# Designing a minibinder for a Nocardia VbhA domain protein

How can a small protein cover an oily patch while also satisfying the charged and polar groups around it? That is the problem posed by this largely helical site on an antitoxin VbhA domain-containing protein from Nocardia. Burying nonpolar side chains is generally favorable, but a polar group stripped of water needs a new partner.

The target sequence, possibly one domain of the protein: MTEPLPISEEFPDLFDGVPEQEQEAVVQVLASHRLDGMTLTREIVAEAIGYATGELSEAEYDQRVADRAATERG

The 80-residue starting binder: PSAPEIAIHLIEGALREDIEAYKARESRREKRRIVEAFEGVAPRFLAAVRGMTSSPELIARLERVLEEARREFEYLESLN

Computed backbone of the complex, before any changes:
Amino acid sequence: MTEPLPISEEFPDLFDGVPEQEQEAVVQVLASHRLDGMTLTREIVAEAIGYATGELSEAEYDQRVADRAATERG
Amino acid sequence: PSAPEIAIHLIEGALREDIEAYKARESRREKRRIVEAFEGVAPRFLAAVRGMTSSPELIARLERVLEEARREFEYLESLN
């Protein structure tokens, strides 16, 4: 059994143009989280990248996380 | 922010979602699995950030983030 593809290969369009250090931060965190059985969606990856590249402010990213977490609760 | 600061903040968000997922489960078995997943991932998060920086301040910040999540899971488990 082979390991799943790296996240950057599953969503290559999302990582296009992302500097290497920011890409690594996103990949390391989300890959570790995924290995523990948590669902990884395109939305989660896109929001993480948006924060890492500065397209989302910290406050905007935090709001997205809070909204998603509230949906999970309900 | 620097790459390790980005990673730490992403970890905070992931843990917040894990805590809410815990609260959303009705099954004690599924709640247990979430706590066990946290216990497995915490050293991986620490290793990842240590691979990005040697800053004691950033490492301490991550350790506080992980400890706060651990305490929250312990509190939630005490309610069951």

Initially, the binder's first helix sets Ile6 and Leu10 against a nonpolar patch that includes target Ala25, Val26, Ala48 and Tyr51, while binder Glu17 and Glu20 pair with target Arg68 and Arg73. The second helix runs past target Gln28, Ser32 and Asp36.

All structures and changes in binding here come from computation, not experiment. Each variant edits the binder and is compared with the template, the best design so far.

## Variant 1

Problem: What happens to predicted binding if we change isoleucine 6 to phenylalanine, leucine 10 to isoleucine, isoleucine 11 to leucine and methionine 52 to glutamine?

Solution: It gets far weaker. In the template, these residues cover nonpolar surface that includes target Ala25, Val29 and Tyr51. The variant cannot be placed reliably on the target. Altered shapes may spoil the fit, but no single edit can be blamed.

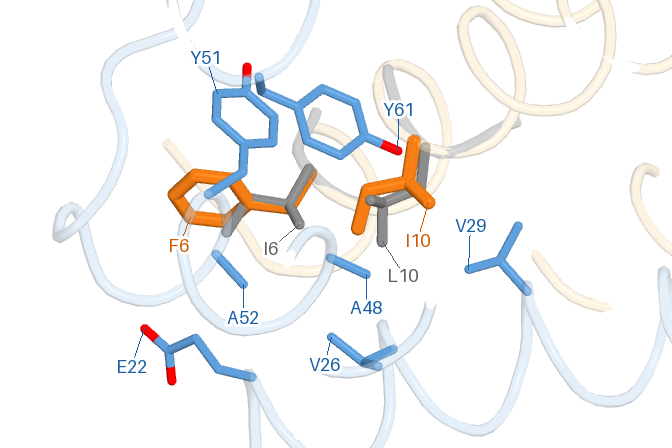
Leucine 10 to isoleucine and isoleucine 6 to phenylalanine, with old side chains gray, new ones orange, and target residues, including Val26, Ala48 and Tyr51, blue. These views use one predicted model apiece and draw its polar contacts as dashes; only those that persist from model to model count as bonds in the text.

## Variant 2

Problem: Is the variant with alanine 14 to leucine, valine 41 to asparagine and arginine 44 to tyrosine predicted to be the better binder?

Solution: Yes, predicted better, and it becomes the template. On the first helix, Leu14 keeps alanine's contact with target His33 and also reaches Leu30. On the second, Asn41 trades valine's contact with target Ser32 for His33 and hydrogen-bonds to the Arg34 backbone. Tyr44 rests against target Ser32, which arginine only grazed. Extra nonpolar burial and the new hydrogen bond plausibly share the credit.

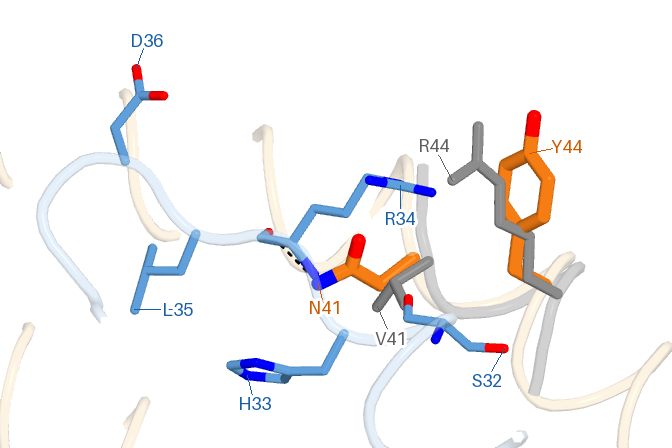
Valine 41 to asparagine and arginine 44 to tyrosine, beside target Ser32, His33 and Arg34.

## Variant 3

Problem: Is predicted binding worse or better with alanine 7 to serine, leucine 10 to tyrosine and alanine 24 to glycine?

Solution: Far worse, and no dependable bound arrangement emerges. Both alanines make only glancing contact in the template, whereas Leu10 nestles among target Val26, Ala48, Tyr51 and Tyr61. Tyrosine may be too bulky there, and glycine may loosen the helix.

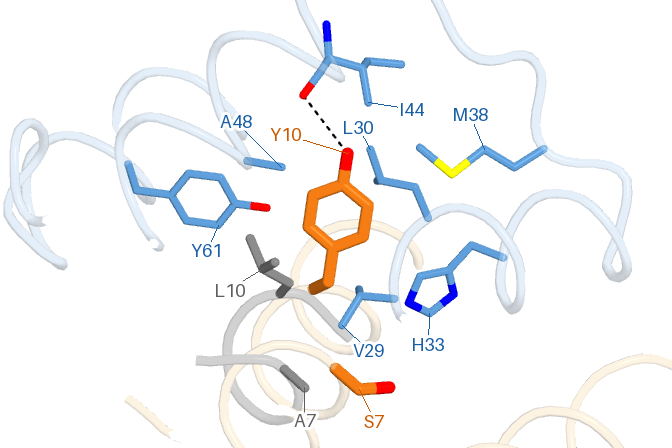
Leucine 10 to tyrosine and alanine 7 to serine, near target Val29, Ala48 and Tyr61.

## Variant 4

Problem: What should we expect of binding if we go with tyrosine 44 to threonine and methionine 52 to glutamate?

Solution: It is predicted to weaken. Thr44 still touches target Ser32. At position 52, however, methionine's contact with target Ala25 and Gln28 gives way to a negative charge near target Glu24. Lost packing and repulsion are likely contributors.

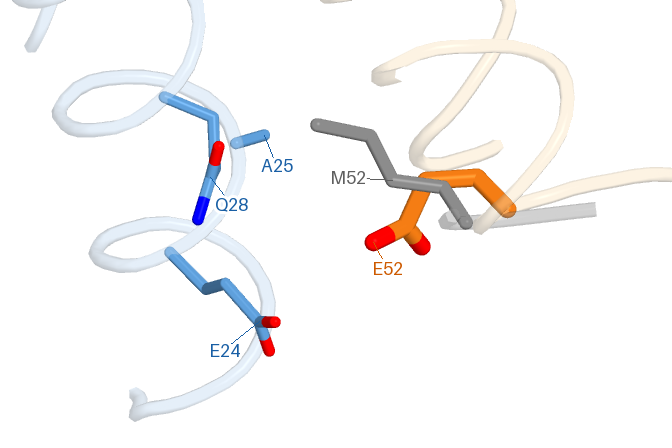
Methionine 52 to glutamate, beside target Glu24, Ala25 and Gln28.

## Variant 5

Problem: Do arginine 16 to tyrosine and serine 54 to aspartate give a better predicted binder?

Solution: Yes, predicted better, and both edits enter the template. Arg16 only skims target Asp62 and Val65, while Tyr16 lies against target Ala66 and Ala69, whose small side chains leave room for a ring. This may explain the gain, although loop position 54, with no lasting target contact before or after, could act indirectly.

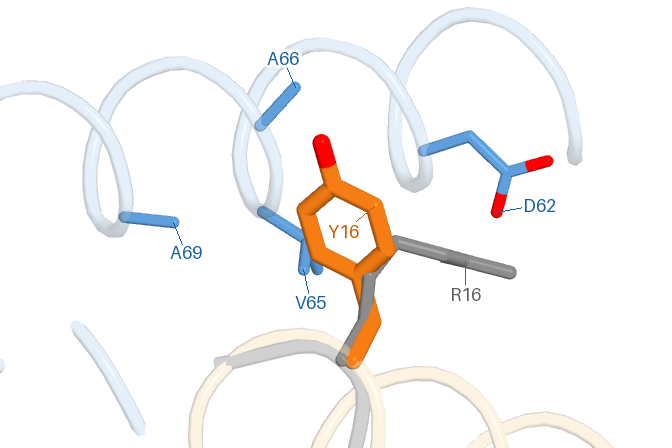
Arginine 16 to tyrosine, facing target Asp62, Val65, Ala66 and Ala69.

## Variant 6

Problem: Is modelled binding worse or better with isoleucine 6 to tyrosine, tyrosine 16 to threonine and alanine 24 to tyrosine?

Solution: Far worse. The complex is too uncertain to show new contacts. A ring may crowd the spot where Ile6 meets target Ala25, Tyr51 and Ala52, and threonine offers less surface than Tyr16 to target Ala66 and Ala69.

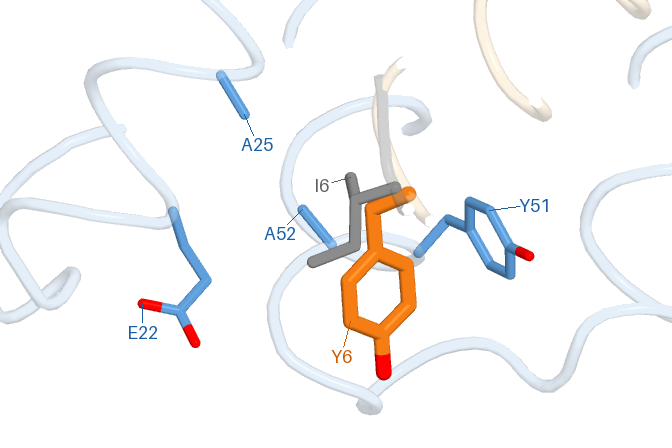
Isoleucine 6 to tyrosine, near target Ala25, Tyr51 and Ala52.

## Variant 7

Problem: How does predicted binding respond to arginine 25 to glutamine and phenylalanine 45 to asparagine?

Solution: It gets weaker. Phe45 covers target Ser32 and His33, whereas Asn45 offers a hydrogen bond to Ser32. Binder Asp18 and Asn41 also lose packing against His33, and loop position 25 loses its faint contact with target Arg73. Uncovering the histidine may outweigh the gains, which include a salt bridge from Glu20 to that arginine.

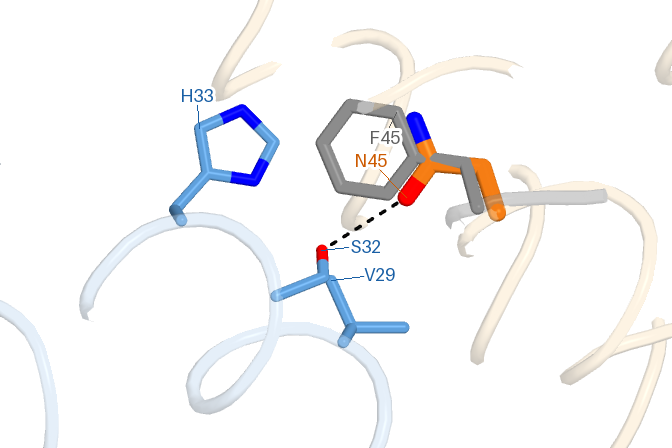
Phenylalanine 45 to asparagine, beside target Val29, Ser32 and His33.

## Variant 8

Problem: Is the variant with isoleucine 6 to leucine and phenylalanine 45 to tyrosine predicted to bind better?

Solution: No, predicted far worse. Both residues keep their neighbors, and Tyr45 adds a hydrogen bond to target His33. Elsewhere, binder Leu10, Asp18 and Ala37 lose packing against target Tyr51, His33 and Leu35, respectively. That suggests a shifted fit, though the contacts do not fully explain so large a drop.

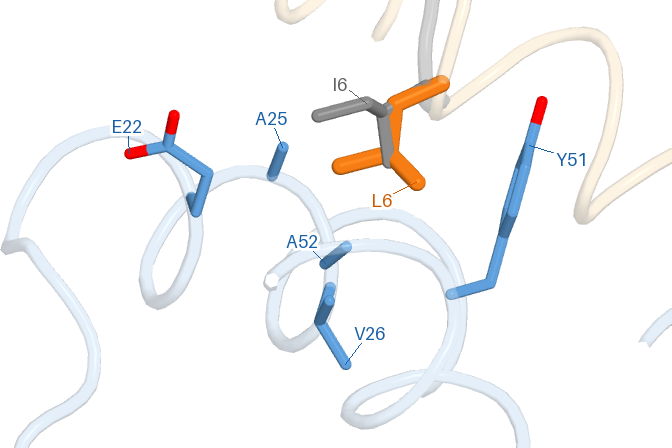
Isoleucine 6 to leucine, near target Ala25, Tyr51 and Ala52.

## Variant 9

Problem: Is computed binding worse or better with leucine 14 to phenylalanine, glutamate 17 to serine, glutamate 20 to aspartate and phenylalanine 45 to tyrosine?

Solution: Far worse. Phe14 additionally reaches target Val29 and Ile44, and Tyr45 hydrogen-bonds to target His33, but binder Asp18 lets go of that histidine. Ser17 forfeits the salt bridge to target Arg68, and Asp20 no longer reaches target Ala69. The shortened side chains may cost more than the added contacts return.

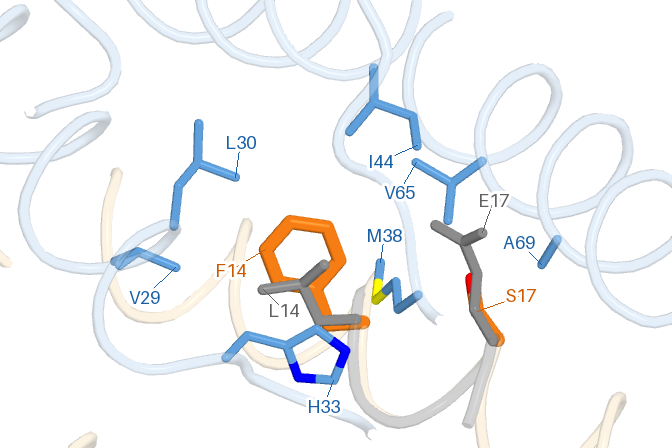
Leucine 14 to phenylalanine and glutamate 17 to serine, near target Leu30, His33, Ile44 and Val65.

## Variant 10

Problem: What happens to predicted binding with tyrosine 44 to arginine and phenylalanine 45 to asparagine?

Solution: It is roughly unchanged, so the template stays. Arg44 gives up tyrosine's contacts with target Arg34, but hydrogen-bonds to target Ser32, touches Leu35 and forms a salt bridge with Asp36. Asn45 replaces ring packing with hydrogen bonds to target Ser32 and His33. These polar gains may offset the lost packing, including that between Leu14 and target Leu30.

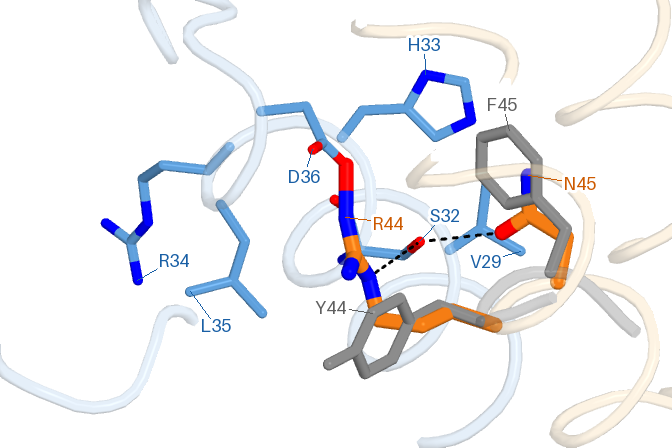
Tyrosine 44 to arginine and phenylalanine 45 to asparagine, beside target Ser32, His33 and Asp36.

## Variant 11

Problem: Do leucine 14 to arginine, tyrosine 16 to glutamate, aspartate 18 to glutamate and isoleucine 34 to glutamine make a better predicted binder?

Solution: No, predicted worse. Arg14 and Glu16 only brush surfaces their predecessors covered, and Gln34 loses a light touch on target Leu35. Glu18 exchanges a hydrogen bond to target His33 for a place near negatively charged target Asp36, while Asn41 loses its backbone hydrogen bond. Reduced burial and repulsion probably both matter.

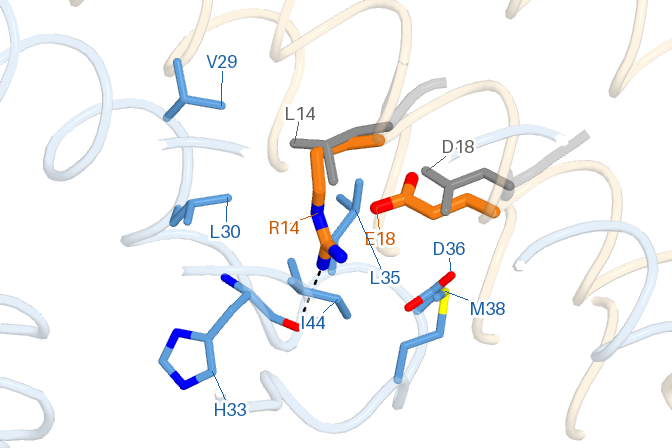
Leucine 14 to arginine and aspartate 18 to glutamate, near target Leu30, His33 and Asp36.

## Variant 12

Problem: Is predicted binding worse or better with alanine 21 to isoleucine, isoleucine 34 to valine, leucine 62 to alanine and asparagine 80 to glutamine?

Solution: Far better, and all four edits enter the template. Where alanine had no lasting contact, Ile21 reaches from the first helix to target Leu35, Met38 and Glu72. Val34 settles against Leu35, which isoleucine only grazed, and binder Arg25 hydrogen-bonds to the target's Asp36 backbone. Covering the loop's nonpolar residues is a plausible cause, though positions 62 and 80, outside the interface, may contribute.

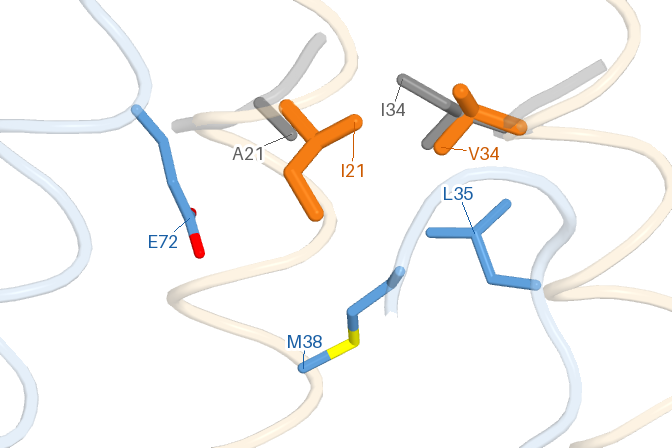
Alanine 21 to isoleucine and isoleucine 34 to valine, beside target Leu35, Met38 and Glu72.

## Variant 13

Problem: What happens to modelled binding with glycine 13 to arginine, leucine 14 to isoleucine, lysine 23 to proline and asparagine 41 to glutamine?

Solution: It gets far weaker. Arg13 gains contact with target Tyr61 and Asp62, but Ile14 misses target Leu30, and the longer Gln41 loses the hydrogen bond to the target's Arg34 backbone. Pro23 has no regular target partner, yet may distort the first helix.

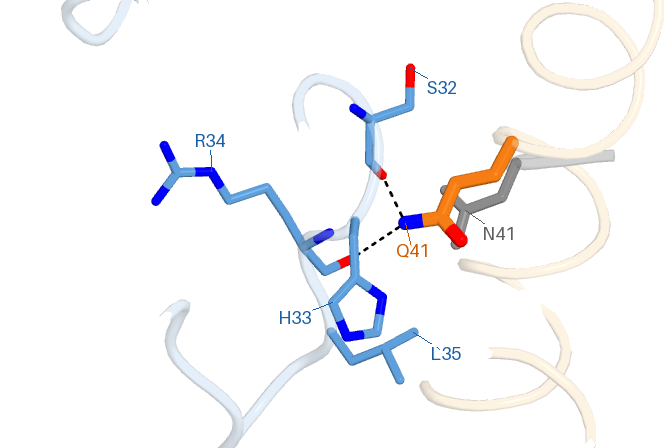
Asparagine 41 to glutamine, beside target Ser32, His33, Arg34 and Leu35.

## Variant 14

Problem: Is the variant with isoleucine 6 to valine and histidine 9 to glutamate expected to bind better?

Solution: No, predicted far worse. Val6 keeps isoleucine's neighbors with a smaller side chain. His9 touches target Tyr61 and hydrogen-bonds to target Asp62. Glu9 loses both interactions and brings negative charge close to target Glu58 and Asp62. Repulsion is a likely cause, though the edits are not tested separately.

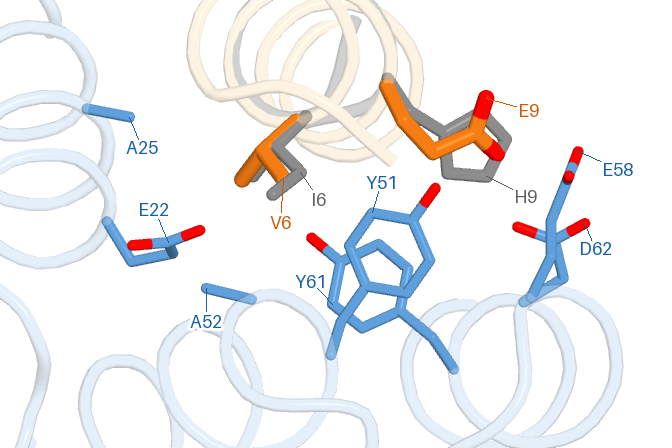
Histidine 9 to glutamate and isoleucine 6 to valine, near target Tyr51, Glu58 and Asp62.

## Variant 15

Problem: Is computed binding worse or better with leucine 10 to valine, asparagine 41 to phenylalanine and phenylalanine 45 to leucine?

Solution: Far worse. Val10 retains target Val29 and Ala48 but falls short of Val26, Tyr51 and Tyr61. Phe41 touches target His33 and Leu35 but cannot supply asparagine's hydrogen bond, while Leu45 keeps the same partners. An underfilled pocket and the missing bond may account for the loss.

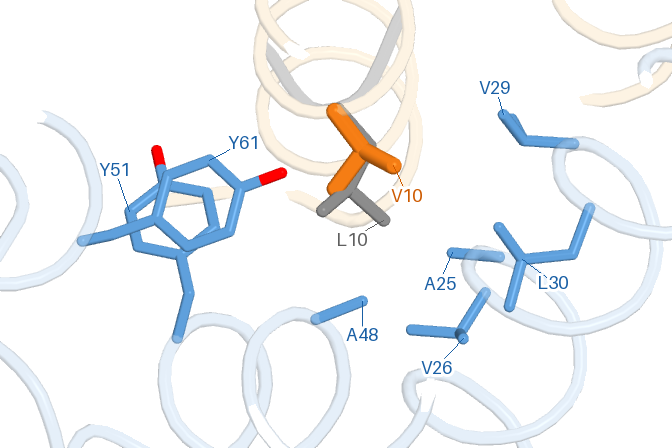
Leucine 10 to valine, among target Val26, Val29, Ala48, Tyr51 and Tyr61.

## Variant 16

Problem: What happens to predicted binding with leucine 10 to phenylalanine, isoleucine 21 to leucine, asparagine 41 to phenylalanine and methionine 52 to valine?

Solution: It gets far weaker, and the binder finds no convincing placement. All four original residues touch the target. Phenylalanine may overfill the Leu10 pocket, and Asn41's side-chain hydrogen bond becomes impossible, but the individual effects remain unknown.

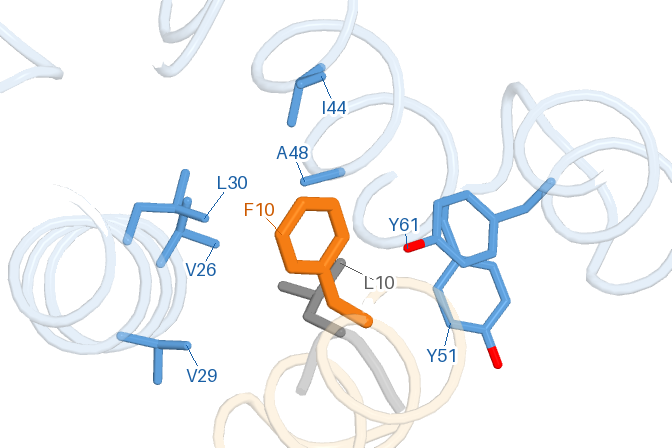
Leucine 10 to phenylalanine, among target Val26, Ala48, Tyr51 and Tyr61.

## What this target wants

The best design combines the edits of variants 2, 5 and 12 and is predicted to bind far better than the starting binder, with a confidently modelled interface.

Its sequence: PSAPEIAIHLIEGLLYEDIEIYKARESRREKRRVVEAFEGNAPYFLAAVRGMTDSPELIARAERVLEEARREFEYLESLQ

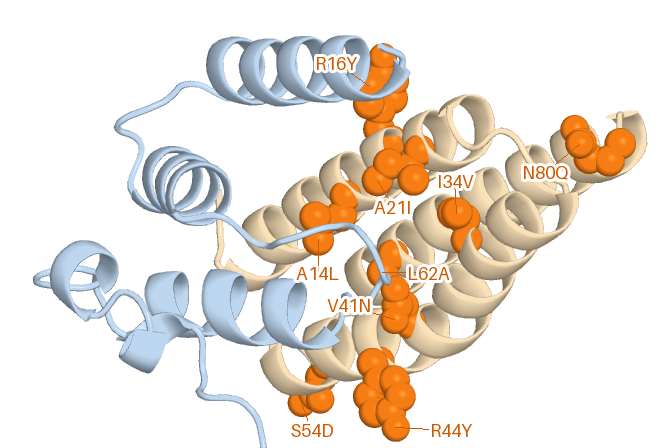
The final complex, with the target pale blue, the binder pale orange and side chains that differ from the start as orange spheres.

The predictions favor closely fitted aliphatic side chains along the binder's first helix: Ile6 against target Ala25, Tyr51 and Ala52, Leu10 in the neighboring pocket, Leu14 against target Leu30 and His33, and Ile21 against target Leu35 and Met38. Tyr16 adds a ring over target Ala69. On the second helix, Val34, Phe45 and Met52 extend the nonpolar cover.

Around this core, they favor matched polar partners: binder His9 with target Asp62, Glu17 and Glu20 with target Arg68 and Arg73, Asp18 with target His33, and Asn41 and Arg25 with the target loop's backbone. At binder positions 44 and 45, arginine with asparagine fares comparably to the aromatic pair in the one template tested.

The predictions argue against reshaping binder positions 6 and 10, shortening the glutamates at 17 and 20, enlarging Asn41, or placing glutamate at 9, 18 or 52, near target acids. Because every variant combines edits, these preferences are inferences rather than isolated effects.